# Reading mutations in a minibinder against an archaeal tRNA-intron lyase

The starting design is a 90-residue minibinder that pairs two of its strands with strands of the target, a tRNA-intron lyase from Archaea. All structures and binding outcomes here come from computation, and none has been tested experimentally.

Target: MIQGKVKKDKIVVKKETNSEWRVLWGKGIGKNKDMRLELKPVEALYLQSRNNLKIIGEKGELTREDLIHKFAKRKKHFWKRYLLYEDMKKRGYNLTLRTGKIELYKRGESPLSSKPIAVMIPIPALGSIKLNSLIKEVKQAEERGLDLALGIVDRDGTITYYKVKEAFEKSTTLKLRQKSNLS

Starting design: MSEEEELERIGRIEELEASPEDVELEFKPIPGGPFVPVERGYAIELKREGETRLIIPEPIFPNPDNPNRPLYNPVEIIVRKITEEEEEEE

Structure prediction before any mutation:
Amino acid sequence: MIQGKVKKDKIVVKKETNSEWRVLWGKGIGKNKDMRLELKPVEALYLQSRNNLKIIGEKGELTREDLIHKFAKRKKHFWKRYLLYEDMKKRGYNLTLRTGKIELYKRGESPLSSKPIAVMIPIPALGSIKLNSLIKEVKQAEERGLDLALGIVDRDGTITYYKVKEAFEKSTTLKLRQKSNLS
Amino acid sequence: MSEEEELERIGRIEELEASPEDVELEFKPIPGGPFVPVERGYAIELKREGETRLIIPEPIFPNPDNPNRPLYNPVEIIVRKITEEEEEEE
Repeated sequence: MIQGKVKKDKIVVKKETNSEWRVLWGKGIGKNKDMRLELKPVEALYLQSRNNLKIIGEKGELTREDLIHKFAKRKKHFWKRYLLYEDMKKRGYNLTLRTGKIELYKRGESPLSSKPIAVMIPIPALGSIKLNSLIKEVKQAEERGLDLALGIVDRDGTITYYKVKEAFEKSTTLKLRQKSNLS
Repeated sequence: MSEEEELERIGRIEELEASPEDVELEFKPIPGGPFVPVERGYAIELKREGETRLIIPEPIFPNPDNPNRPLYNPVEIIVRKITEEEEEEE
């Protein structure tokens, strides 16, 4: 059982006493530091939910409820990012967390030795996105050779995924093609 | 049957005469409905000052073992024009 200690807004795993840290890092989980692996709250909550991580606070081991209370109340997008992260991890994907985005890797590929295949943006149910923002994200992803995906998070935790791209063809030949890095 | 009729049966194309800054997309899950296999995606064709762009929201089935069986409720995509007089109802 890997142990992590809460330190402000992250969970610290000491490499010296947790040799399994390499497995986490190979899946794109955590930020690799000299003597420690630093986990974001989303990553730590996921690992705890899988019984892969014991989390120690100032007053002893933190429960799932303690962690959710601590981080969901302070970060208004924490829970939706967690639900998306958890769903994709359960589907067998490796992920890396970026500001406002999640980078997705092909199933079976390590973030240490491969490039992402998609950028994923969580959208809450009944939420919206400005069209010019979406177009900008699509263009940025295409410049990196990546698909752009939206994860639509319903109130019950169900998530629907859409690949979005900018394309132009003559109106008489417009067809939607299933050409995706997310196969 | 014409090409346009066949295209409408495959997917939906929304043509907008507004600038992208004035438009937003809203995503509404369809609650309680049985999940229907999605054969085609949807296309949204945007026009602004002499340019036409397409945004094609394609549903993704991240279960590679059964790509023809969606695991999620369908989502309705609503195209909305942003207005200054939009009321605050909540």

Below, target residues are labelled as such; all others are the binder's. Strand 2 runs along target L126 to L131, with F27 against target I123, I129, L150 and I152. Strand 4 follows target Y161 to A167. Each mutant is made from, and compared with, the best design so far, called the working design.

## E26->M + P59->K

What follows from methionine in strand 2 and lysine in strand 4?

Result: Predicted binding is essentially unchanged, and the starting design stays. M26 rests on target L126, which E26 only grazed. K59 keeps proline's contact with target Y162 and adds target T160, to no evident benefit.

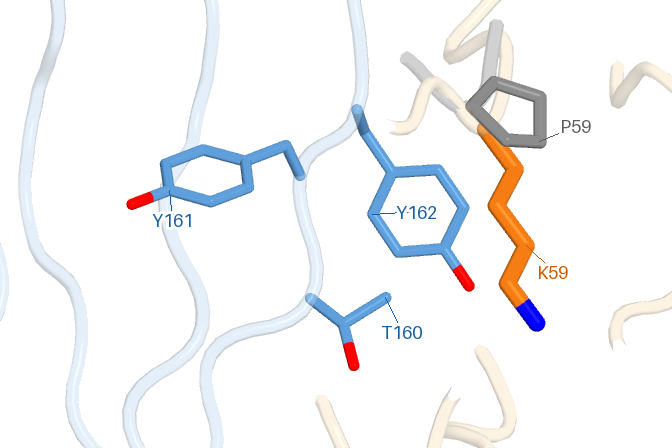
P59->K beside target T160, Y161 and Y162, with the old side chain gray, the new one orange and target residues blue. Each close-up shows one of several predicted models, with close polar atoms joined by dashes; the description keeps to bonds found in a majority of the models.

## P57->R

How does arginine fare in place of this strand 4 proline?

Result: The mutation is computed to be neutral and is not kept. The pose shifts, and position 57 trades packing on target Y162 for a backbone hydrogen bond with target K163.

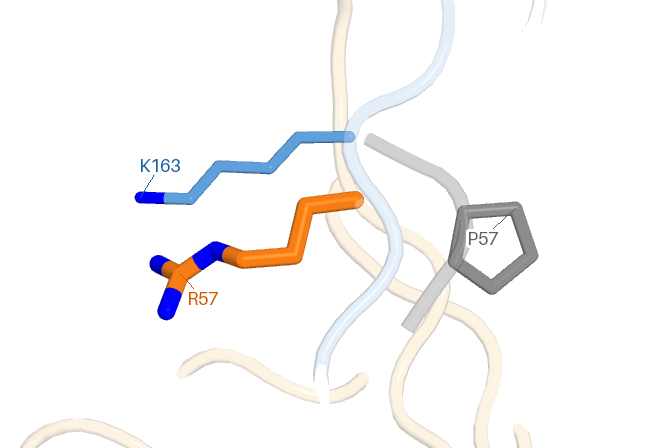
P57->R near target K163, with the old binder laid onto the new pose.

## E21->Y + P59->T

What do a loop tyrosine and a strand 4 threonine do?

Result: The pair is predicted to weaken binding and is dropped. E21 lay against target N132 and P59 against target Y162. The mutant has no reliable pose, and neither mutation can be singled out.

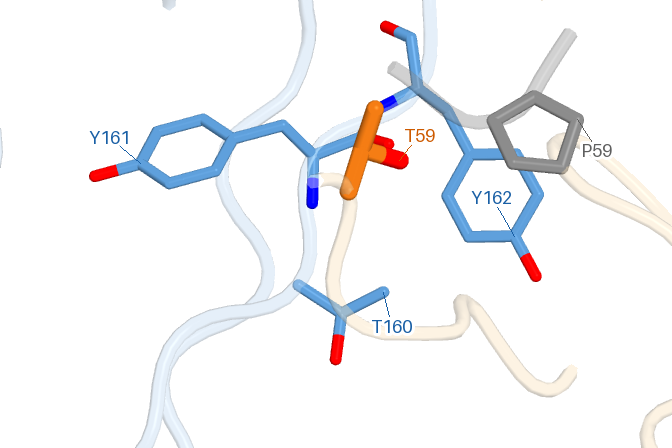
P59->T overlaid on the earlier pose, near target T160, Y161 and Y162.

## E26->L

Does leucine at this strand 2 position change anything?

Result: Predicted binding stays about level, so E26 remains. L26 packs against target L126 and G127, but, as with methionine, the added nonpolar contact seems to matter little.

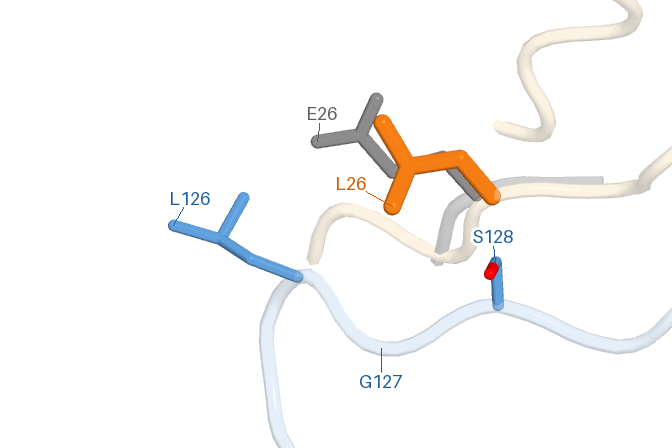
E26->L beside target L126, G127 and S128.

## E24->Y + R40->Q + E58->R + L71->M

What happens when strands 2 and 4 change along with two loop positions?

Result: This mutant is expected to be a weaker binder and is discarded. E24 hydrogen-bonded to target S128 and E58 to the backbone of target K163, while R40 and L71 had no stable contacts. The mutant's placement is uncertain, leaving the cause open.

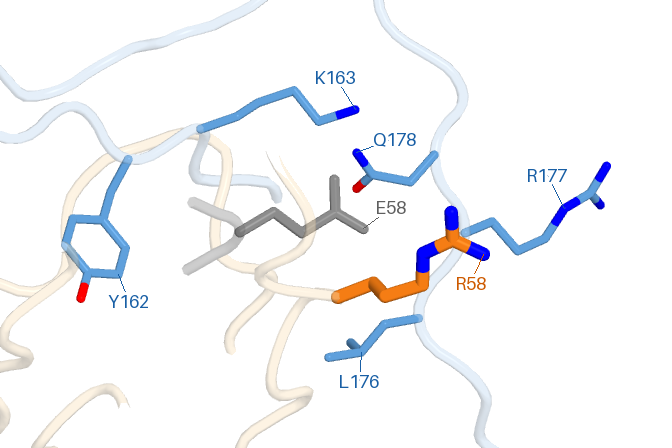
E58->R overlaid on the earlier pose, near target Y162, K163 and L176 to Q178.

## P59->I

How does isoleucine do at this strand 4 position?

Result: It is predicted to strengthen binding, and the mutant becomes the working design. Proline packed on target Y162; I59 packs on target Y161, Y162 and K163 and makes a backbone hydrogen bond with target Y161. Lysine also frees the backbone NH but brought no gain alongside M26, so isoleucine's branched, nonpolar shape probably matters.

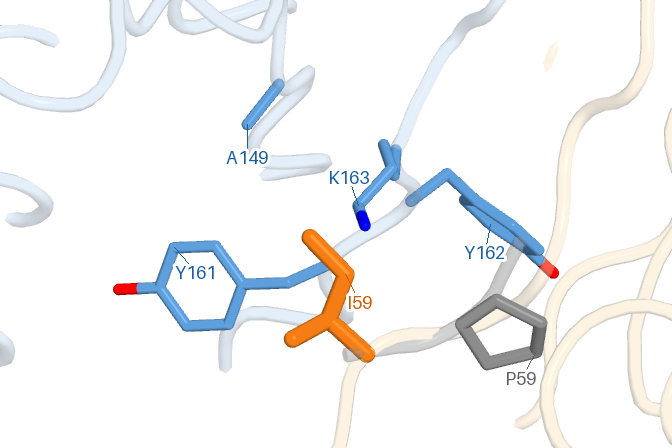
P59->I among target A149, Y161, Y162 and K163.

## E6->A + K28->G + E39->I + L54->F

What comes of two smaller and two more hydrophobic side chains?

Result: The set is computed to be unfavorable and is not kept. A6 loses salt bridges to target K163 and K165, and G28 barely reaches target L126. I39 moves from target K179 to target L176. In the working design, L54 sits against target L134, I135, V164 and E166; in the shifted pose, F54 instead meets target A167, E169 and L174. Any of these could contribute.

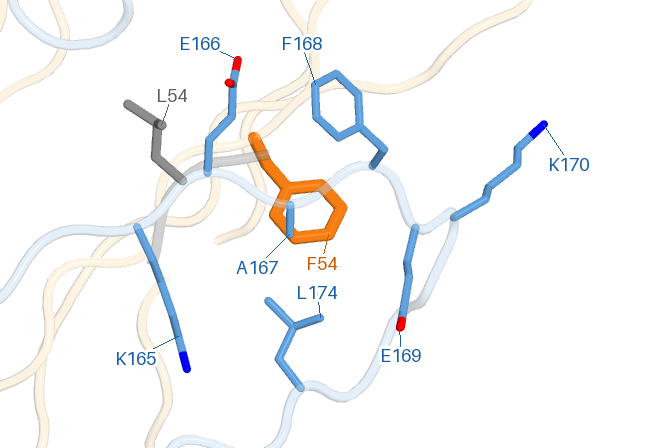
L54->F near target K165 to K170 and L174.

## E6->R + I30->V

What is the effect of a charge reversal and a shorter side chain, both in loops?

Result: Predicted binding is weaker, so the working design stands. Neither residue at position 30 holds a target contact. R6 loses the salt bridges to target K163 and K165, the likelier cause, since arginine cannot pair with lysines as glutamate does.

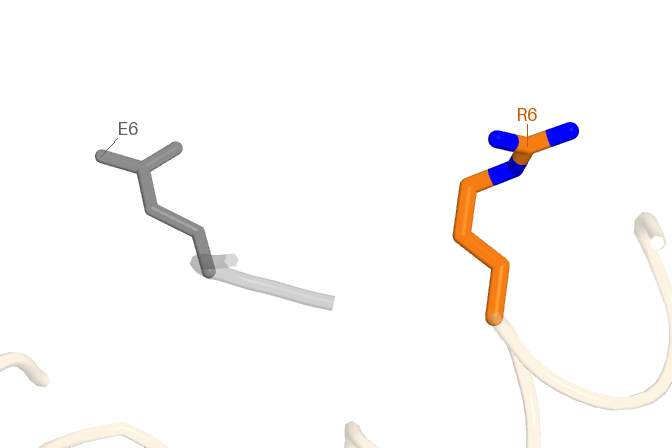
E6->R, with the old binder laid onto the new pose and no target residue close enough to draw.

## L7->V + L25->P + F27->N + V38->A

How does the complex respond to replacing these hydrophobic residues?

Result: The mutations are predicted to destabilize it severely and are rejected. No dependable pose emerges. Plausibly, proline disrupts the backbone pairing of L25 with target I129, and polar asparagine suits the hydrophobic site of F27 poorly. L7 and V38 had also contacted target T173 and L182, respectively.

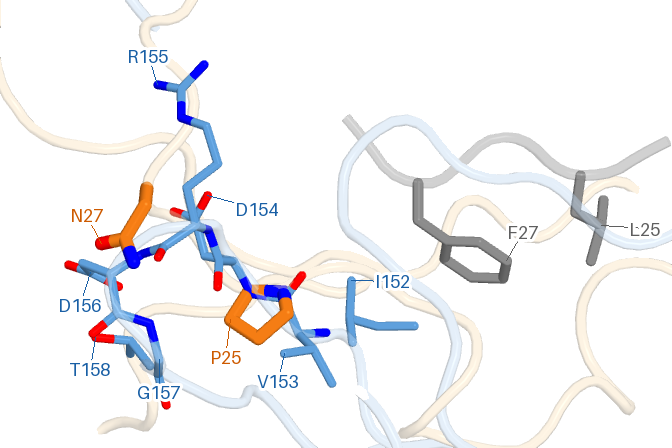
F27->N and L25->P overlaid on the earlier pose, near target I152 to T158.

## L54->W + I55->W

What do neighboring tryptophans in strand 4 do?

Result: Predicted binding is far weaker, and both are dropped. L54 nestled against target L134, I135 and V164, while I55 paired with the backbone of target K165. The mutant cannot be placed with confidence; the large rings may crowd this stretch.

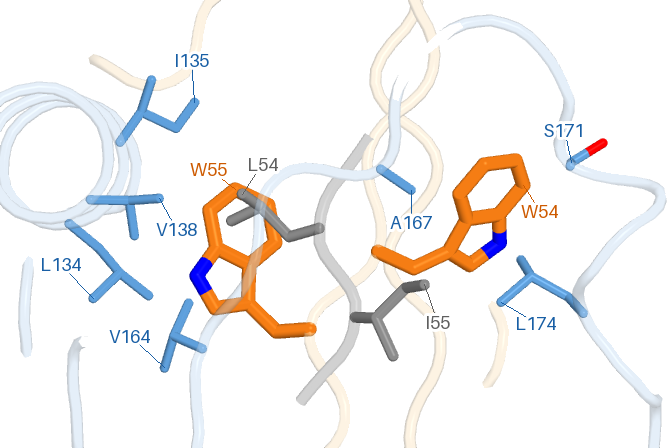
L54->W and I55->W overlaid on the earlier pose, near target L134, I135, V138, V164, A167, S171 and L174.

## G11->Y + I82->E

How do tyrosine and glutamate fare at these loop positions?

Result: Together they are computed to be unfavorable and are not adopted. G11 had no lasting contact, and I82 packed on target K130. Glutamate could in principle pair with that lysine, but the pose is too uncertain to show this or explain the loss.

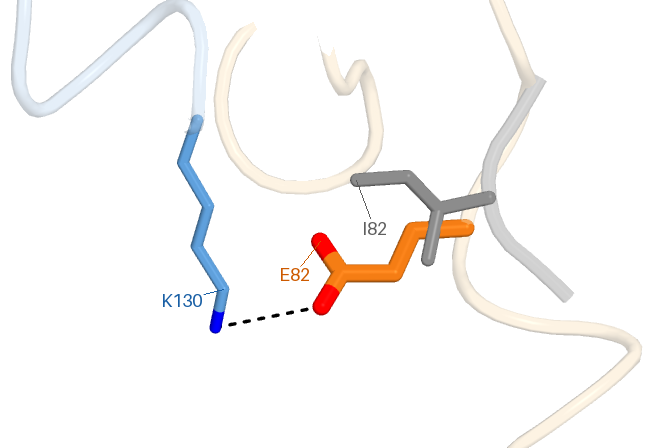
I82->E beside target K130.

## E87->K

Does reversing a charge in the binder's helix matter?

Result: The mutant is expected to bind about as well and is not kept. Neither side chain steadily touches the target.

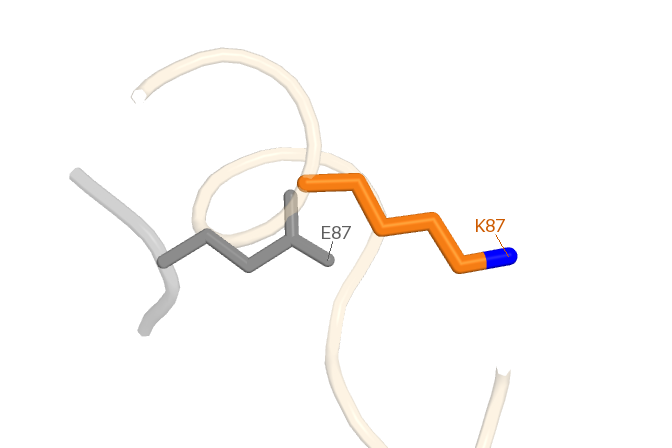
E87->K, with the old binder laid onto the new pose and no target residue within drawing range.

## R48->Y + P57->R + N73->K + I82->L

What follows from changing strands 3 and 4 and two loop positions together?

Result: The combination is predicted to stabilize the complex greatly and becomes the working design. N73 hydrogen-bonded to target D154 and D156; K73 forms salt bridges with both. R57 keeps the backbone bond to target K163, L82 still packs on target K130, and Y48 has no steady contact here. Charge pairing by K73 is a plausible explanation, but no mutant isolates it.

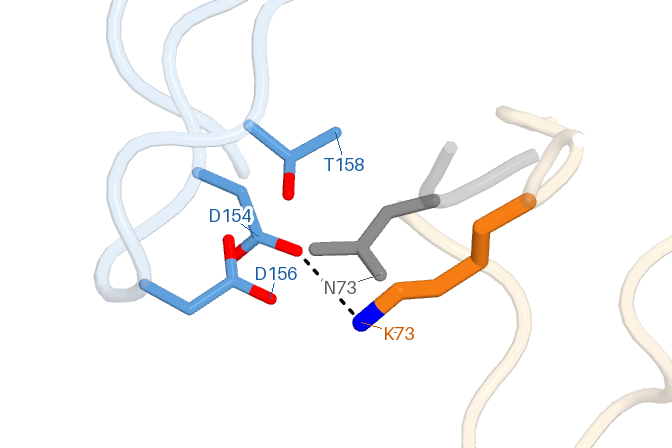
N73->K beside target D154, D156 and T158.

## F27->I

Can an aliphatic side chain stand in for this strand 2 aromatic?

Result: The mutation is predicted to weaken binding, so F27 stays. I27 retains the backbone bonds to target L126 and G127 and packing on target I152, but loses target I123, I129 and L150. It is apparently too small to fill the site.

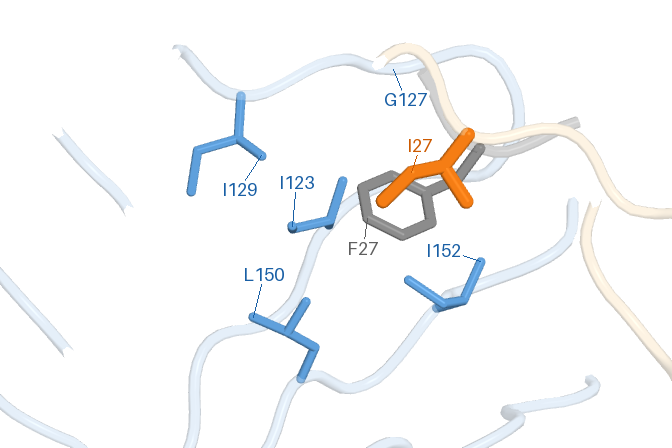
F27->I among target I123, G127, I129, L150 and I152.

## P20->M + E58->S

What do a loop methionine and a strand 4 serine do?

Result: This mutant is expected to be a weaker binder and is set aside. M20 still touches target L131 and I135 but loses proline's packing and backbone bond with target N132. S58 keeps target Y162 and loses target T160. The two effects cannot be separated.

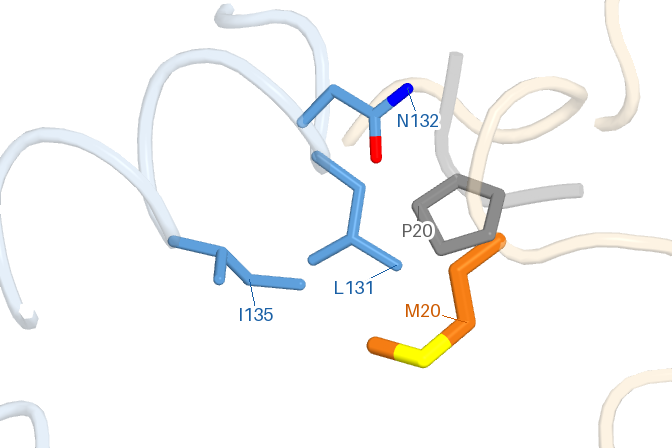
P20->M near target L131, N132 and I135.

## F27->Y + L54->K + P62->E + L82->F

How does this mix of aromatic and charged replacements fare?

Result: It is computed to be highly unfavorable and is discarded. No trustworthy pose remains. Y27 adds a hydroxyl and K54 a charge at largely hydrophobic sites, either of which could be costly. P62 had only brushed target R91 and Y93, and L82 had packed on target K130.

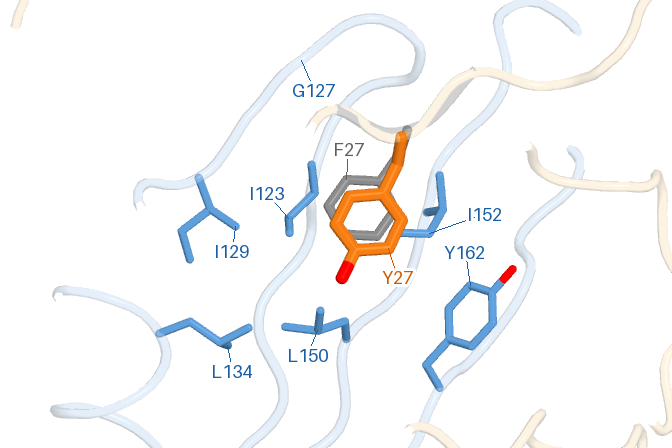
F27->Y overlaid on the earlier pose, among target I123, G127, I129, L134, L150, I152 and Y162.

## E58->P + P70->K

What happens when strand 4 gains a proline and a loop loses one?

Result: Predicted binding is stronger, and this becomes the working design. P58 keeps target Y162 but, like serine, loses target T160. Position 70 has no stable contact before or after. Elsewhere, F35 gains packing on target T158 while other contacts fade, so the contacts do not clearly explain the gain.

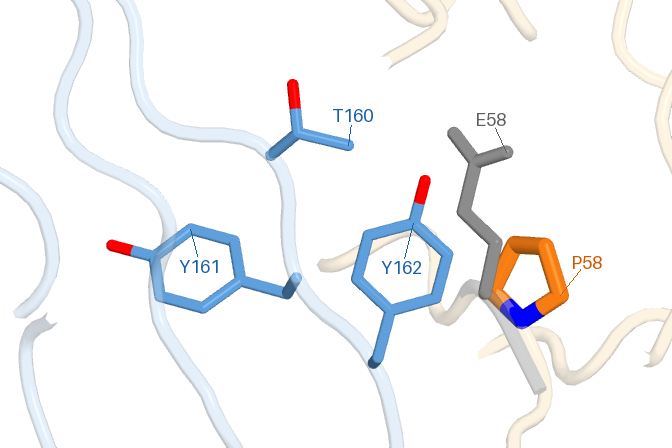
E58->P beside target T160, Y161 and Y162.

## What this target wants from a binder

The best design carries R48->Y + P57->R + E58->P + P59->I + P70->K + N73->K + I82->L. It is predicted to bind far more strongly than the start, with a confidently modelled interface.

Final design: MSEEEELERIGRIEELEASPEDVELEFKPIPGGPFVPVERGYAIELKYEGETRLIIRPIIFPNPDNPNRKLYKPVEIIVRKLTEEEEEEE

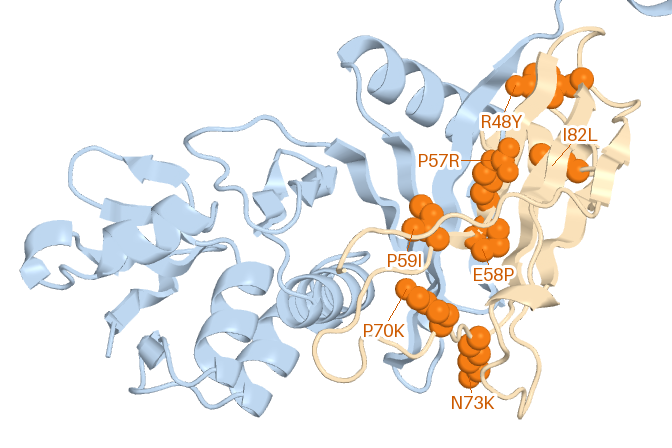
The final complex, with the target pale blue, the binder pale orange and side chains that differ from the start as orange spheres.

The predictions favor backbone pairing on two fronts: binder positions 23 to 27 with target L126 to L131, and 53 to 59 with target Y161 to A167. Single mutations support phenylalanine at 27, filling the hydrophobic site around target I129 and L150, and isoleucine at 59, against target Y161 and Y162.

Combined mutations suggest, less firmly, leucine at 54 against target L134, I135 and V164, proline at 20 by target N132, glutamate at 6 facing target K163, and lysine at 73 facing target D154 and D156. In the final model, F61 also packs on target M88, Y93, L104, M120 and Y161.

Changes at 26 and 87 make little predicted difference. The predictions disfavor shrinking F27 and, with less certainty, polar groups at 27 or 54, bulky rings at 54 and 55, proline at 25, and removing the negative charge at 6.